Mutations in a minibinder against a bacterial TFIIS-type domain-containing protein

The target is a TFIIS-type domain-containing protein from Bacteria: MKVTEKQLKARTTELNLGQLKTTTFGIKVERTVKGYVVALAYRDSTPSEILLADASAAEAHACIEGIAASTAAISAAGTSKPEFITRETFIRQTGERCPKCQTRDIHDGRVKASNGILAQLYSCSRCGIEWNSLYRLDDYMVICKTETGSNA

The starting minibinder is: QIRIPANLPLRLYRRWRPDGSGRVAVVVRNYDGTFSAMANIVRPDGSVEYGRPRVMSLRELRRFLRQ

In silico complex, binder last:
């Protein structure tokens, strides 16, 4: 399927609010007359670093996925055991457990919606960490009234 | 919170293949001196074939980037 600007912006927002939230940088994606620009935007006063310019949406999306995978691998491939569960494990658990200590004693907080991503803040009562559980629109379903008389 | 280490250098390599597709690789240096890298293929029709992240030595990284 062809990568759209909406998908690109939604994924960028998802990464910035999720796994990149605690890093020193975020991802900035801009459309220009020559194509897309993907840059690292640092949280301090360090100037932004352009990684890719004059790119198609597909190239930009490939770039941001490469950033996501490479930075996640840093967290997993360090000299010690991973501190947090993987994205795949968290999703398989339906986000019902703390990504660090795995307790179910977690509490929801504020919700923020931007660019098709809904970020639900959570905190862990046991170890005290905070994270955003990230959701995006999957589908819709029309709700119709049930015909009277078809059920007793 | 999921933490990502600060100050790791991150670089992007883009290379066009003879069949008109583009290879986009992102490389990050890990704390232990190894490298994490993933290469994705952008096809001419606008689709993307995603690779898998790999941890590798510098020698392996040089070979990986030549592909």
């Amino acid at each position: 399927m062809k990568v759209t600007e909406k998908q690109l912006k939604a994924r960028t927002t998802e990464l910035n609010l999720g796994q990149l939230k605690t890093t020193t940088f975020g991802i900035k994606v801009e459309r220009t007359v020559k194509g897309y620009v993907v840059a690292l935007a640092y949280r301090d006063s360090t100037p932004s670093e352009i990684l890719l310019a004059d790119a198609s949406a597909a190239e930009a999306h490939a770039c941001i996925e490469g950033i996501a995978a490479s930075t996640a691998a840093i967290s997993a491939a360090g000299t010690s055991k991973p501190e947090f569960i993987t994205r795949e494990t968290f999703i398989r658990q339906t986000g019902e457990r703390c990504p660090k200590c795995q307790t179910r004693d977690i509490h929801d907080g504020r919700v923020k919606a931007s660019n098709g991503i809904l970020a639900q803040l959570y905190s862990c009562s046991r170890c005290g960490i905070e994270w955003n559980s990230l959701y995006r629109l999957d589908d819709y379903m029309v709700i119709c009234k049930t015909e009277t008389g078809s059920n007793a | 919170q999921i933490r990502i280490p600060a100050n790791l250098p991150l670089r992007l390599y883009r290379r066009w293949r003879p069949d008109g597709s583009g290879r986009v690789a992102v490389v990050v240096r890990n704390y232990d001196g190894t490298f994490s890298a993933m290469a994705n293929i952008v096809r001419p029709d606008g689709s993307v074939e995603y690779g898998r992240p790999r941890v590798m030595s510098l020698r392996e990284l040089r070979r990986f980037l030549r592909q």

All structures and binding effects described here, however reasonable they look, are computed rather than measured.

1. V48S/P53L is predicted to weaken binding relative to the starting design, which remains the running best. Binder V48, on strand 4, lies against the target's helical A58 and A62, while the loop residue P53 rests on target A69. The mutant has no reliable placement on the target. Serine probably covers the alanines poorly and leucine may reshape the loop, but the two effects cannot be separated.

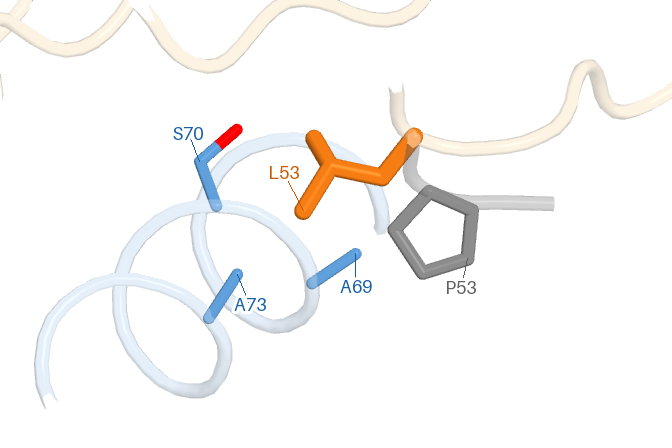
P53L beside target A69, S70 and A73, with the old side chain gray, the new one orange and target residues blue. Only one of the repeated predictions is pictured each time, with dashes for its possible hydrogen bonds; the text counts only contacts that most of the models share.

2. M38L is disfavored by the calculation. From strand 3, the binder's methionine reaches target A69, and with leucine there the binding mode becomes uncertain. Both side chains are hydrophobic, so shape is the likely issue: a shorter, branched leucine may not lie along the helix as a flexible methionine can.

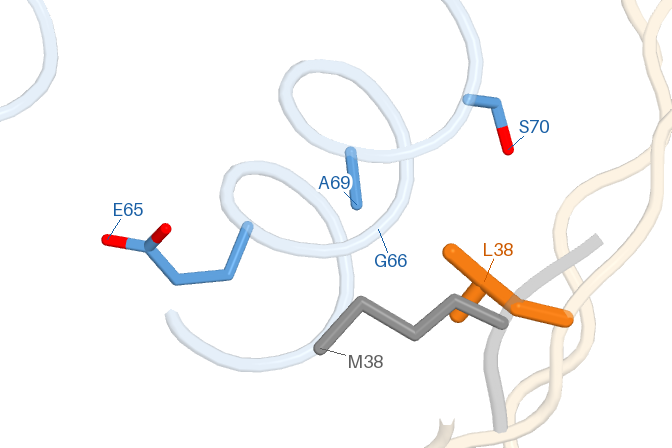
M38L with target E65, G66, A69 and S70.

3. The V42R mutant is predicted to bind worse. Binder V42, also on strand 3, sits against target A58 and E59. An arginine could in principle pair with that glutamate, but no dependable complex emerges to support the idea. The long, charged side chain may simply not fit where the compact valine does.

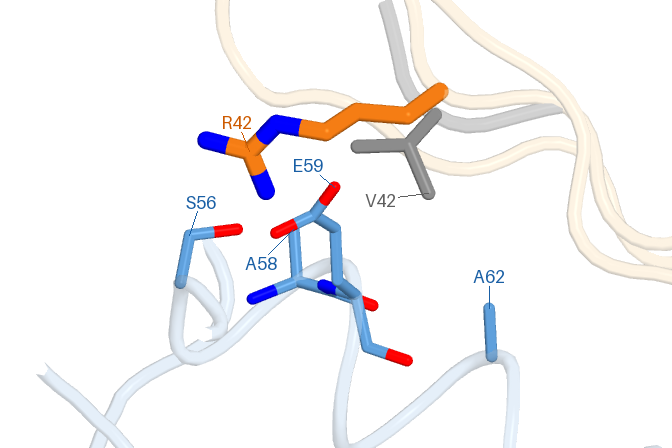
V42R laid onto the earlier design's pose, near target S56, A58, E59 and A62.

4. G46M leaves predicted binding about the same and is not kept. The glycine on binder strand 4 only grazes target M1, K2, V3 and A58, whereas methionine settles against target S56. A flexible side chain meeting a small polar residue at the rim presumably buries too little to matter.

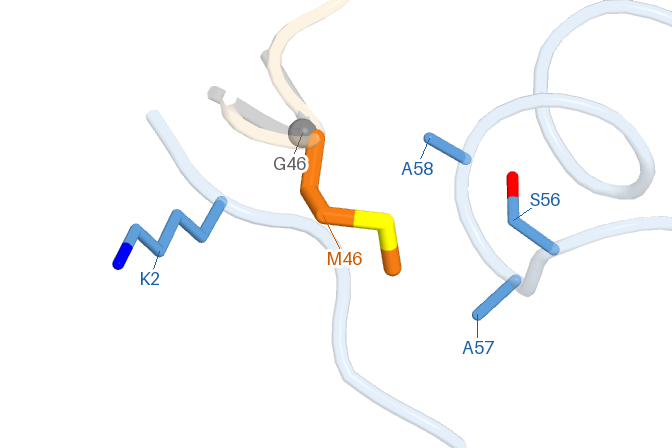
G46M alongside target K2, S56, A57 and A58.

5. The calculation disfavors N7Y/N40H. Binder N7, in a loop, has only a glancing contact with target T24, but N40 on strand 3 lies against target A62 and hydrogen-bonds to its backbone. Neither new side chain can be placed with confidence. Histidine may fail to reproduce that hydrogen bond, although the tyrosine could also contribute to the loss.

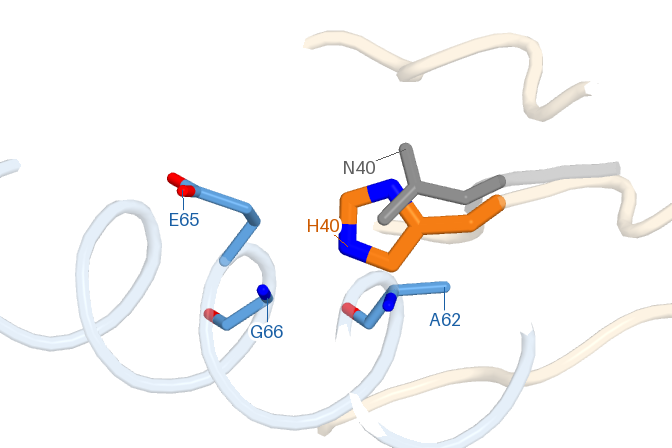
N40H next to target A62, E65 and G66.

6. V26N is predicted to weaken binding. This valine on binder strand 2 covers C63, G66 and I67 of the target helix, and its backbone hydrogen-bonds to target S70. The mutant's contacts are unresolved, but a polar amide on this largely nonpolar patch would probably give up water without finding partners in return.

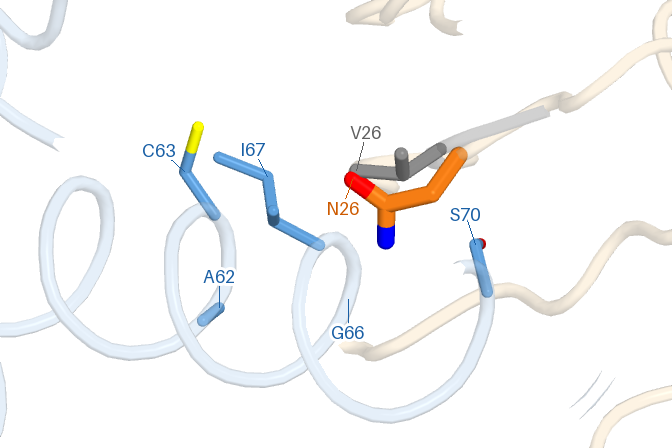
V26N among target A62, C63, G66, I67 and S70.

7. With R14E, the design is predicted to bind worse. Binder R14 does several jobs from strand 1: it leans on target L52 and E59, hydrogen-bonds to the backbone of A53, and forms a salt bridge with E59. No convincing bound arrangement is found for the mutant. Glutamate cannot donate that hydrogen bond and would be expected to repel target E59.

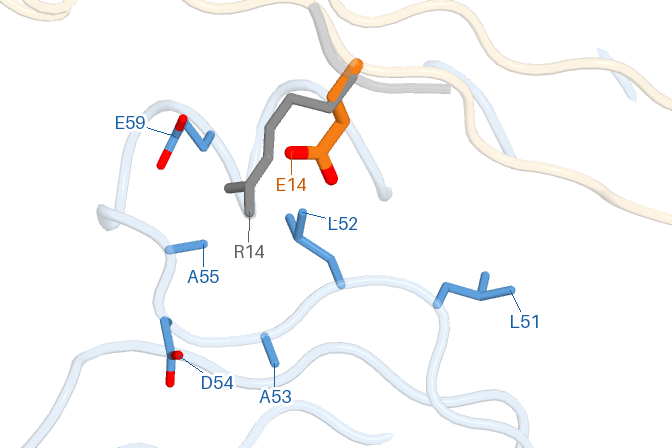
R14E superimposed on the earlier design's pose, with target L52, A53, D54 and E59.

8. L12K is disfavored by the calculation. Binder L12, on strand 1, touches both L52 on a target strand and C63 on the target helix. The lysine mutant does not settle into a clear position, plausibly because it would have to bury a charge between these nonpolar side chains.

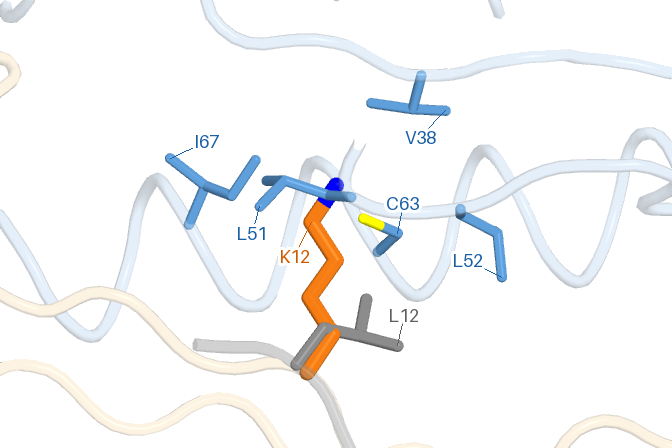
L12K overlaid on the earlier design's pose, amid target L51, L52, C63 and I67.

9. S47Y/Y50R, a pair on binder strand 4, is predicted to weaken binding. S47 merely brushes target M1, while Y50 hydrogen-bonds to target H61 and lays its ring against H61 and E65. Losing that ring is the more obvious suspect, but with two mutations and no trustworthy model of the complex, the cause stays open.

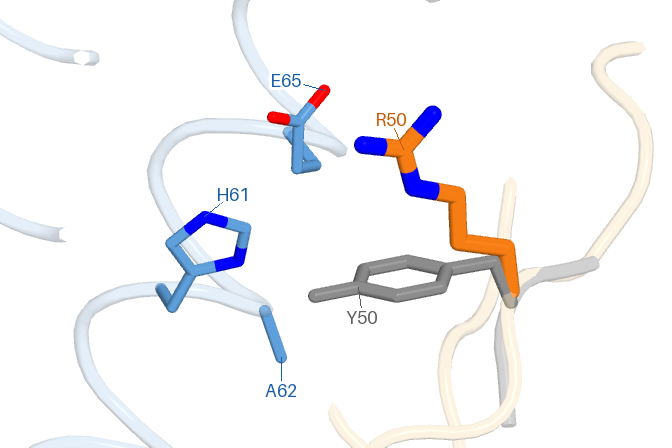
Y50R placed on the earlier design's pose, beside target H61, A62 and E65.

10. The N30I/Y50T mutant is predicted to bind worse. Binder N30, on strand 2, scarcely reaches target I74, and the mutant's placement is too uncertain to show whether isoleucine gets closer. Threonine is probably too short to replace the tyrosine against target H61 and E65. Both mutants lacking Y50 fare worse, which suggests that it matters, though neither isolates it.

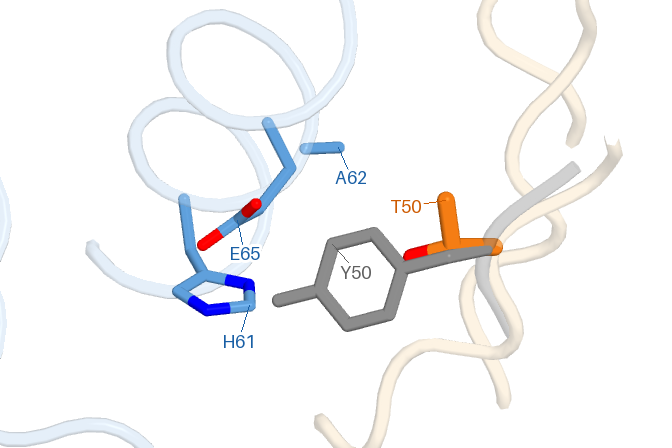
Y50T near target H61, A62 and E65.

11. The calculation disfavors S36F. The small serine on binder strand 3 sits directly against S70 of the target helix. With phenylalanine the complex is poorly defined, and a reasonable inference is that the ring needs more room than the gap between sheet and helix allows.

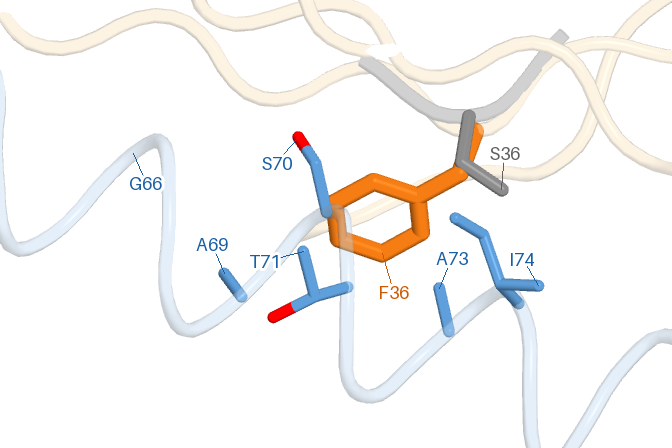
S36F laid onto the earlier design's pose, by target A69, S70, A73 and I74.

12. R3E/S47T makes little difference to predicted binding, so the starting design is still the running best. In a binder loop, R3 has a faint contact with target F84, and glutamate makes no lasting contact at all. Threonine at binder position 47 engages target M1 more fully than serine does. Both positions look peripheral, although small opposing effects could be cancelling.

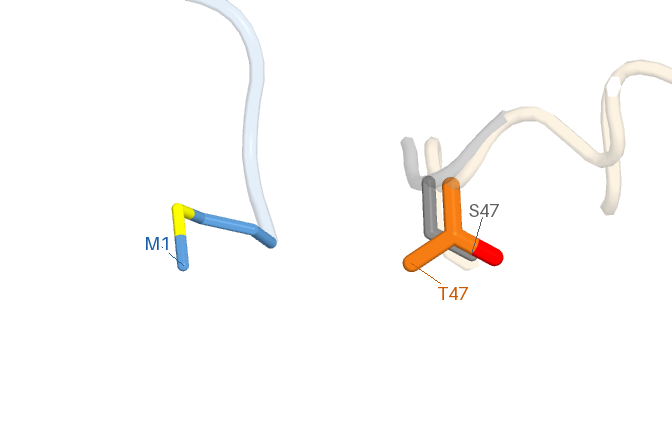
S47T next to target M1.

13. R14A is predicted to weaken binding. Alanine can supply neither the salt bridge to target E59 nor the hydrogen bond to the A53 backbone, and it offers little surface to target L52. The mutant cannot be positioned reliably. Since alanine adds no negative charge, repulsion is not needed to explain R14E: losing the arginine appears costly in itself.

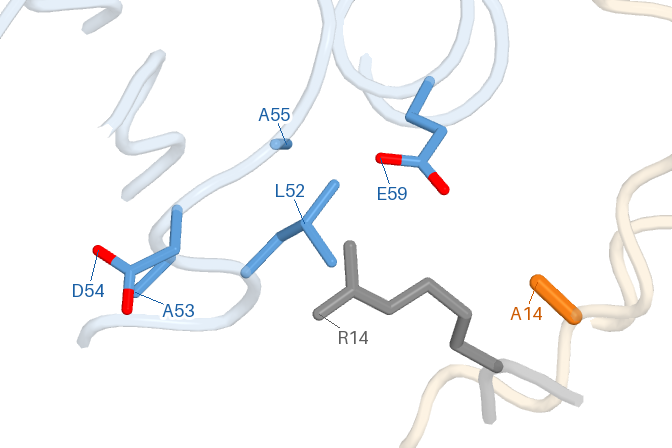
R14A with target L52, A53, D54, A55 and E59.

14. With Q1M/A6E, the design is predicted to bind worse. Both are loop positions near the binder's N-terminus, where Q1 only skims target E130 and A6 only skims target T24. The mutant yields no well-defined complex, and such slight original contacts do not explain why.

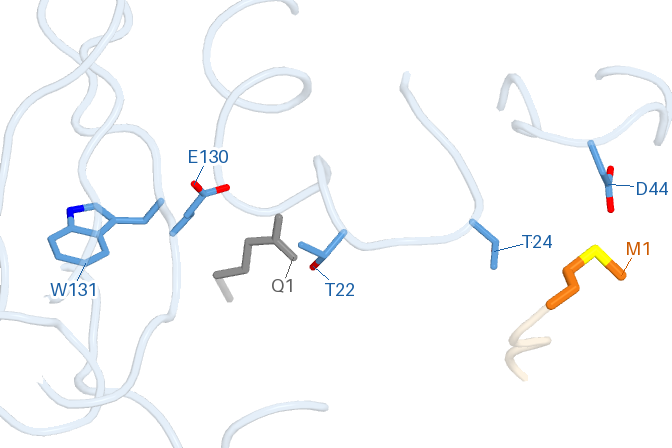
Q1M superimposed on the earlier design's pose, near target T22, T24, D44, E130 and W131.

15. S36T is predicted to strengthen binding greatly, and this mutant becomes the running best. Where serine meets target S70, threonine meets I74, one helical turn further along. The binder shifts as well, with its V26 leaving target C63 and its V28 leaving target S70. Threonine adds just a methyl group and is well suited to a β-strand, so it may provide a nonpolar contact without the crowding suspected for phenylalanine. The size of the gain may also reflect the new seating of the whole sheet.

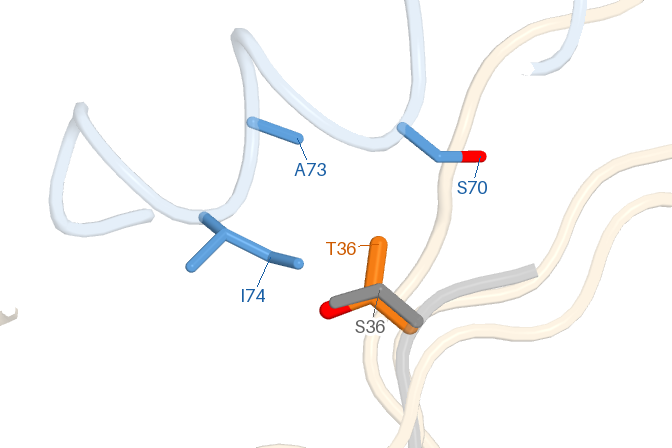
S36T with the old binder laid onto the new pose, beside target S70, A73 and I74.

16. L12V, added to S36T, is strongly favored by the calculation and is carried forward. Leucine contacts target L52 and C63, whereas valine contacts L51 and C63. The binder moves again, and its R14 gains a hydrogen bond to the backbone of target D54. Unlike lysine, valine keeps the site nonpolar, and its shorter side chain may let strand 1 settle more snugly against the target.

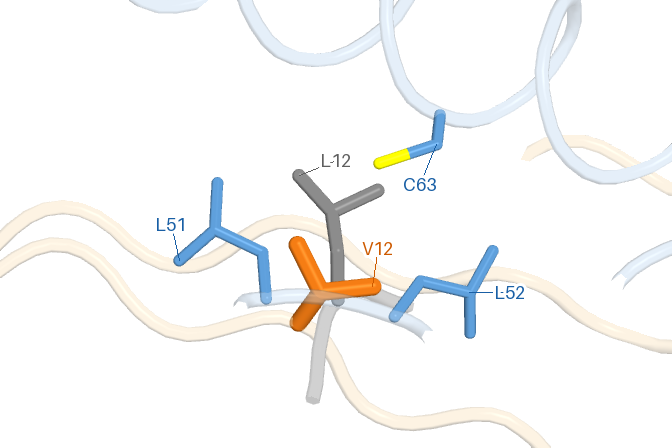
L12V among target L51, L52 and C63.

17. The G22V/V24I mutant is predicted to bind better, and both strand 2 mutations join the running best. Binder G22 has no persistent contact, but valine there reaches target E59. Isoleucine at position 24 keeps the valine's contacts with target A62 and C63 and extends to E59 too. As the pose adjusts, binder N40 loses its packing against target A62. The added bulk plausibly fills space along the helix, and replacing glycine may steady the strand, but neither mutation can be credited alone.

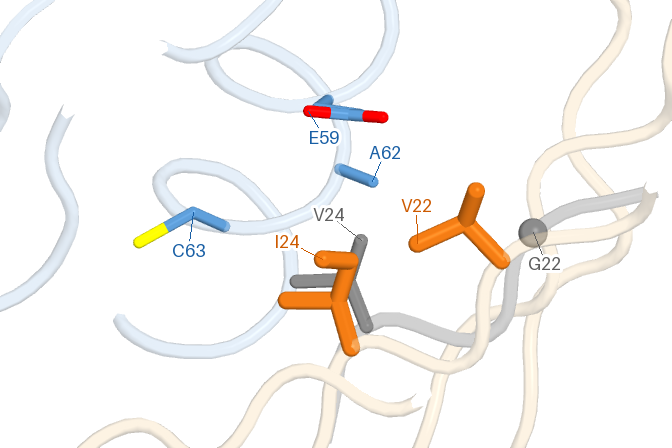
G22V and V24I alongside target E59, A62 and C63.

18. R29E is neither favored nor disfavored by the calculation, and the running best keeps its arginine. R29, on binder strand 2, has no stable partner, while glutamate forms a salt bridge with target R92. In the shifted pose, binder N7 meets target Q102 and hydrogen-bonds to R126, binder P9 meets target R97, and binder V12 loses a contact it has with target L52 in the running best. The new contacts bring no net gain, perhaps because polar pairings must compete with water and some nonpolar packing is given up.

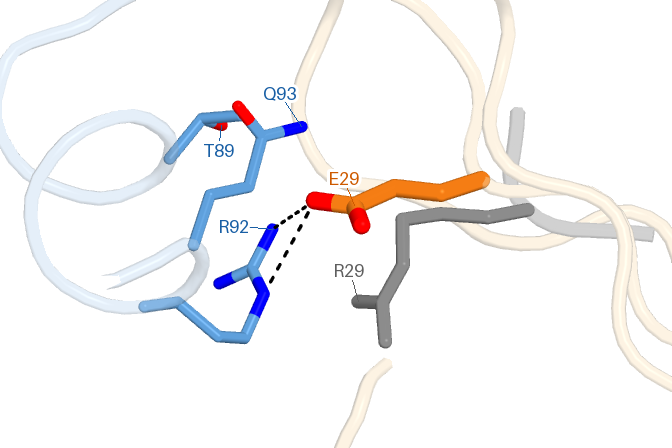
R29E near target T89, R92 and Q93.

19. L8G leaves predicted binding essentially unchanged and is not adopted. The leucine, in a binder loop, rests on target E49, while glycine only brushes Y42 and E49. Elsewhere, binder L10 picks up target L40, binder V12 loses target L52, and binder Y31 loses target P82. The leucine seems dispensable, possibly because the neighboring residues rearrange to compensate.

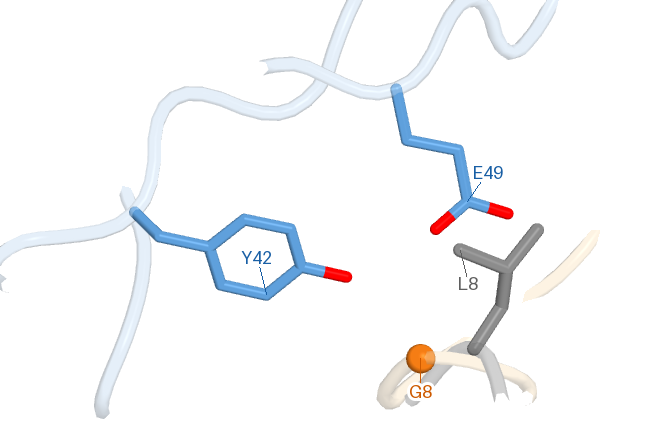
L8G beside target Y42 and E49.

The best design overall carries L12V/G22V/V24I/S36T and is predicted to bind far better than the start, with a confidently modelled interface. Its sequence is: QIRIPANLPLRVYRRWRPDGSVRIAVVVRNYDGTFTAMANIVRPDGSVEYGRPRVMSLRELRRFLRQ

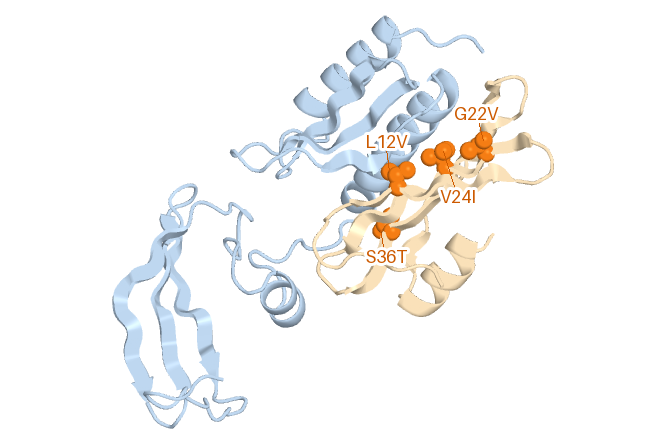
The whole final complex, with the target pale blue, the binder pale orange and the side chains that differ from the start as orange spheres.

Against this target, the predictions favor a β-sheet with a closely fitted, mostly nonpolar face laid along the helix from A58 to I74 and the neighboring strand at L51 and L52. Compact β-branched side chains suit that face. On the binder, this means valine at 12 against target L51, L52 and C63, valine at 26 over G66 and I67, threonine at 36 against I74, and valine at 42 against A58 and E59. Binder V22 and I24 are favored as a pair around target E59, and at position 38 methionine is preferred to leucine.

Among polar contacts, the best supported is binder R14, which pairs with target E59 and hydrogen-bonds to the backbone of A53 and D54. The hydrogen bonds from binder N40 to the target A62 backbone and from binder Y50 to target H61 also look worth keeping, though that evidence comes only from double mutants.

The predictions argue against removing R14, placing long charged side chains at binder positions 12 or 42, putting a polar amide at 26, or fitting a large ring at 36. Extra contacts from positions 29 and 46 bring no evident benefit. The largest predicted gains come from adding or removing a single carbon at positions already in the interface.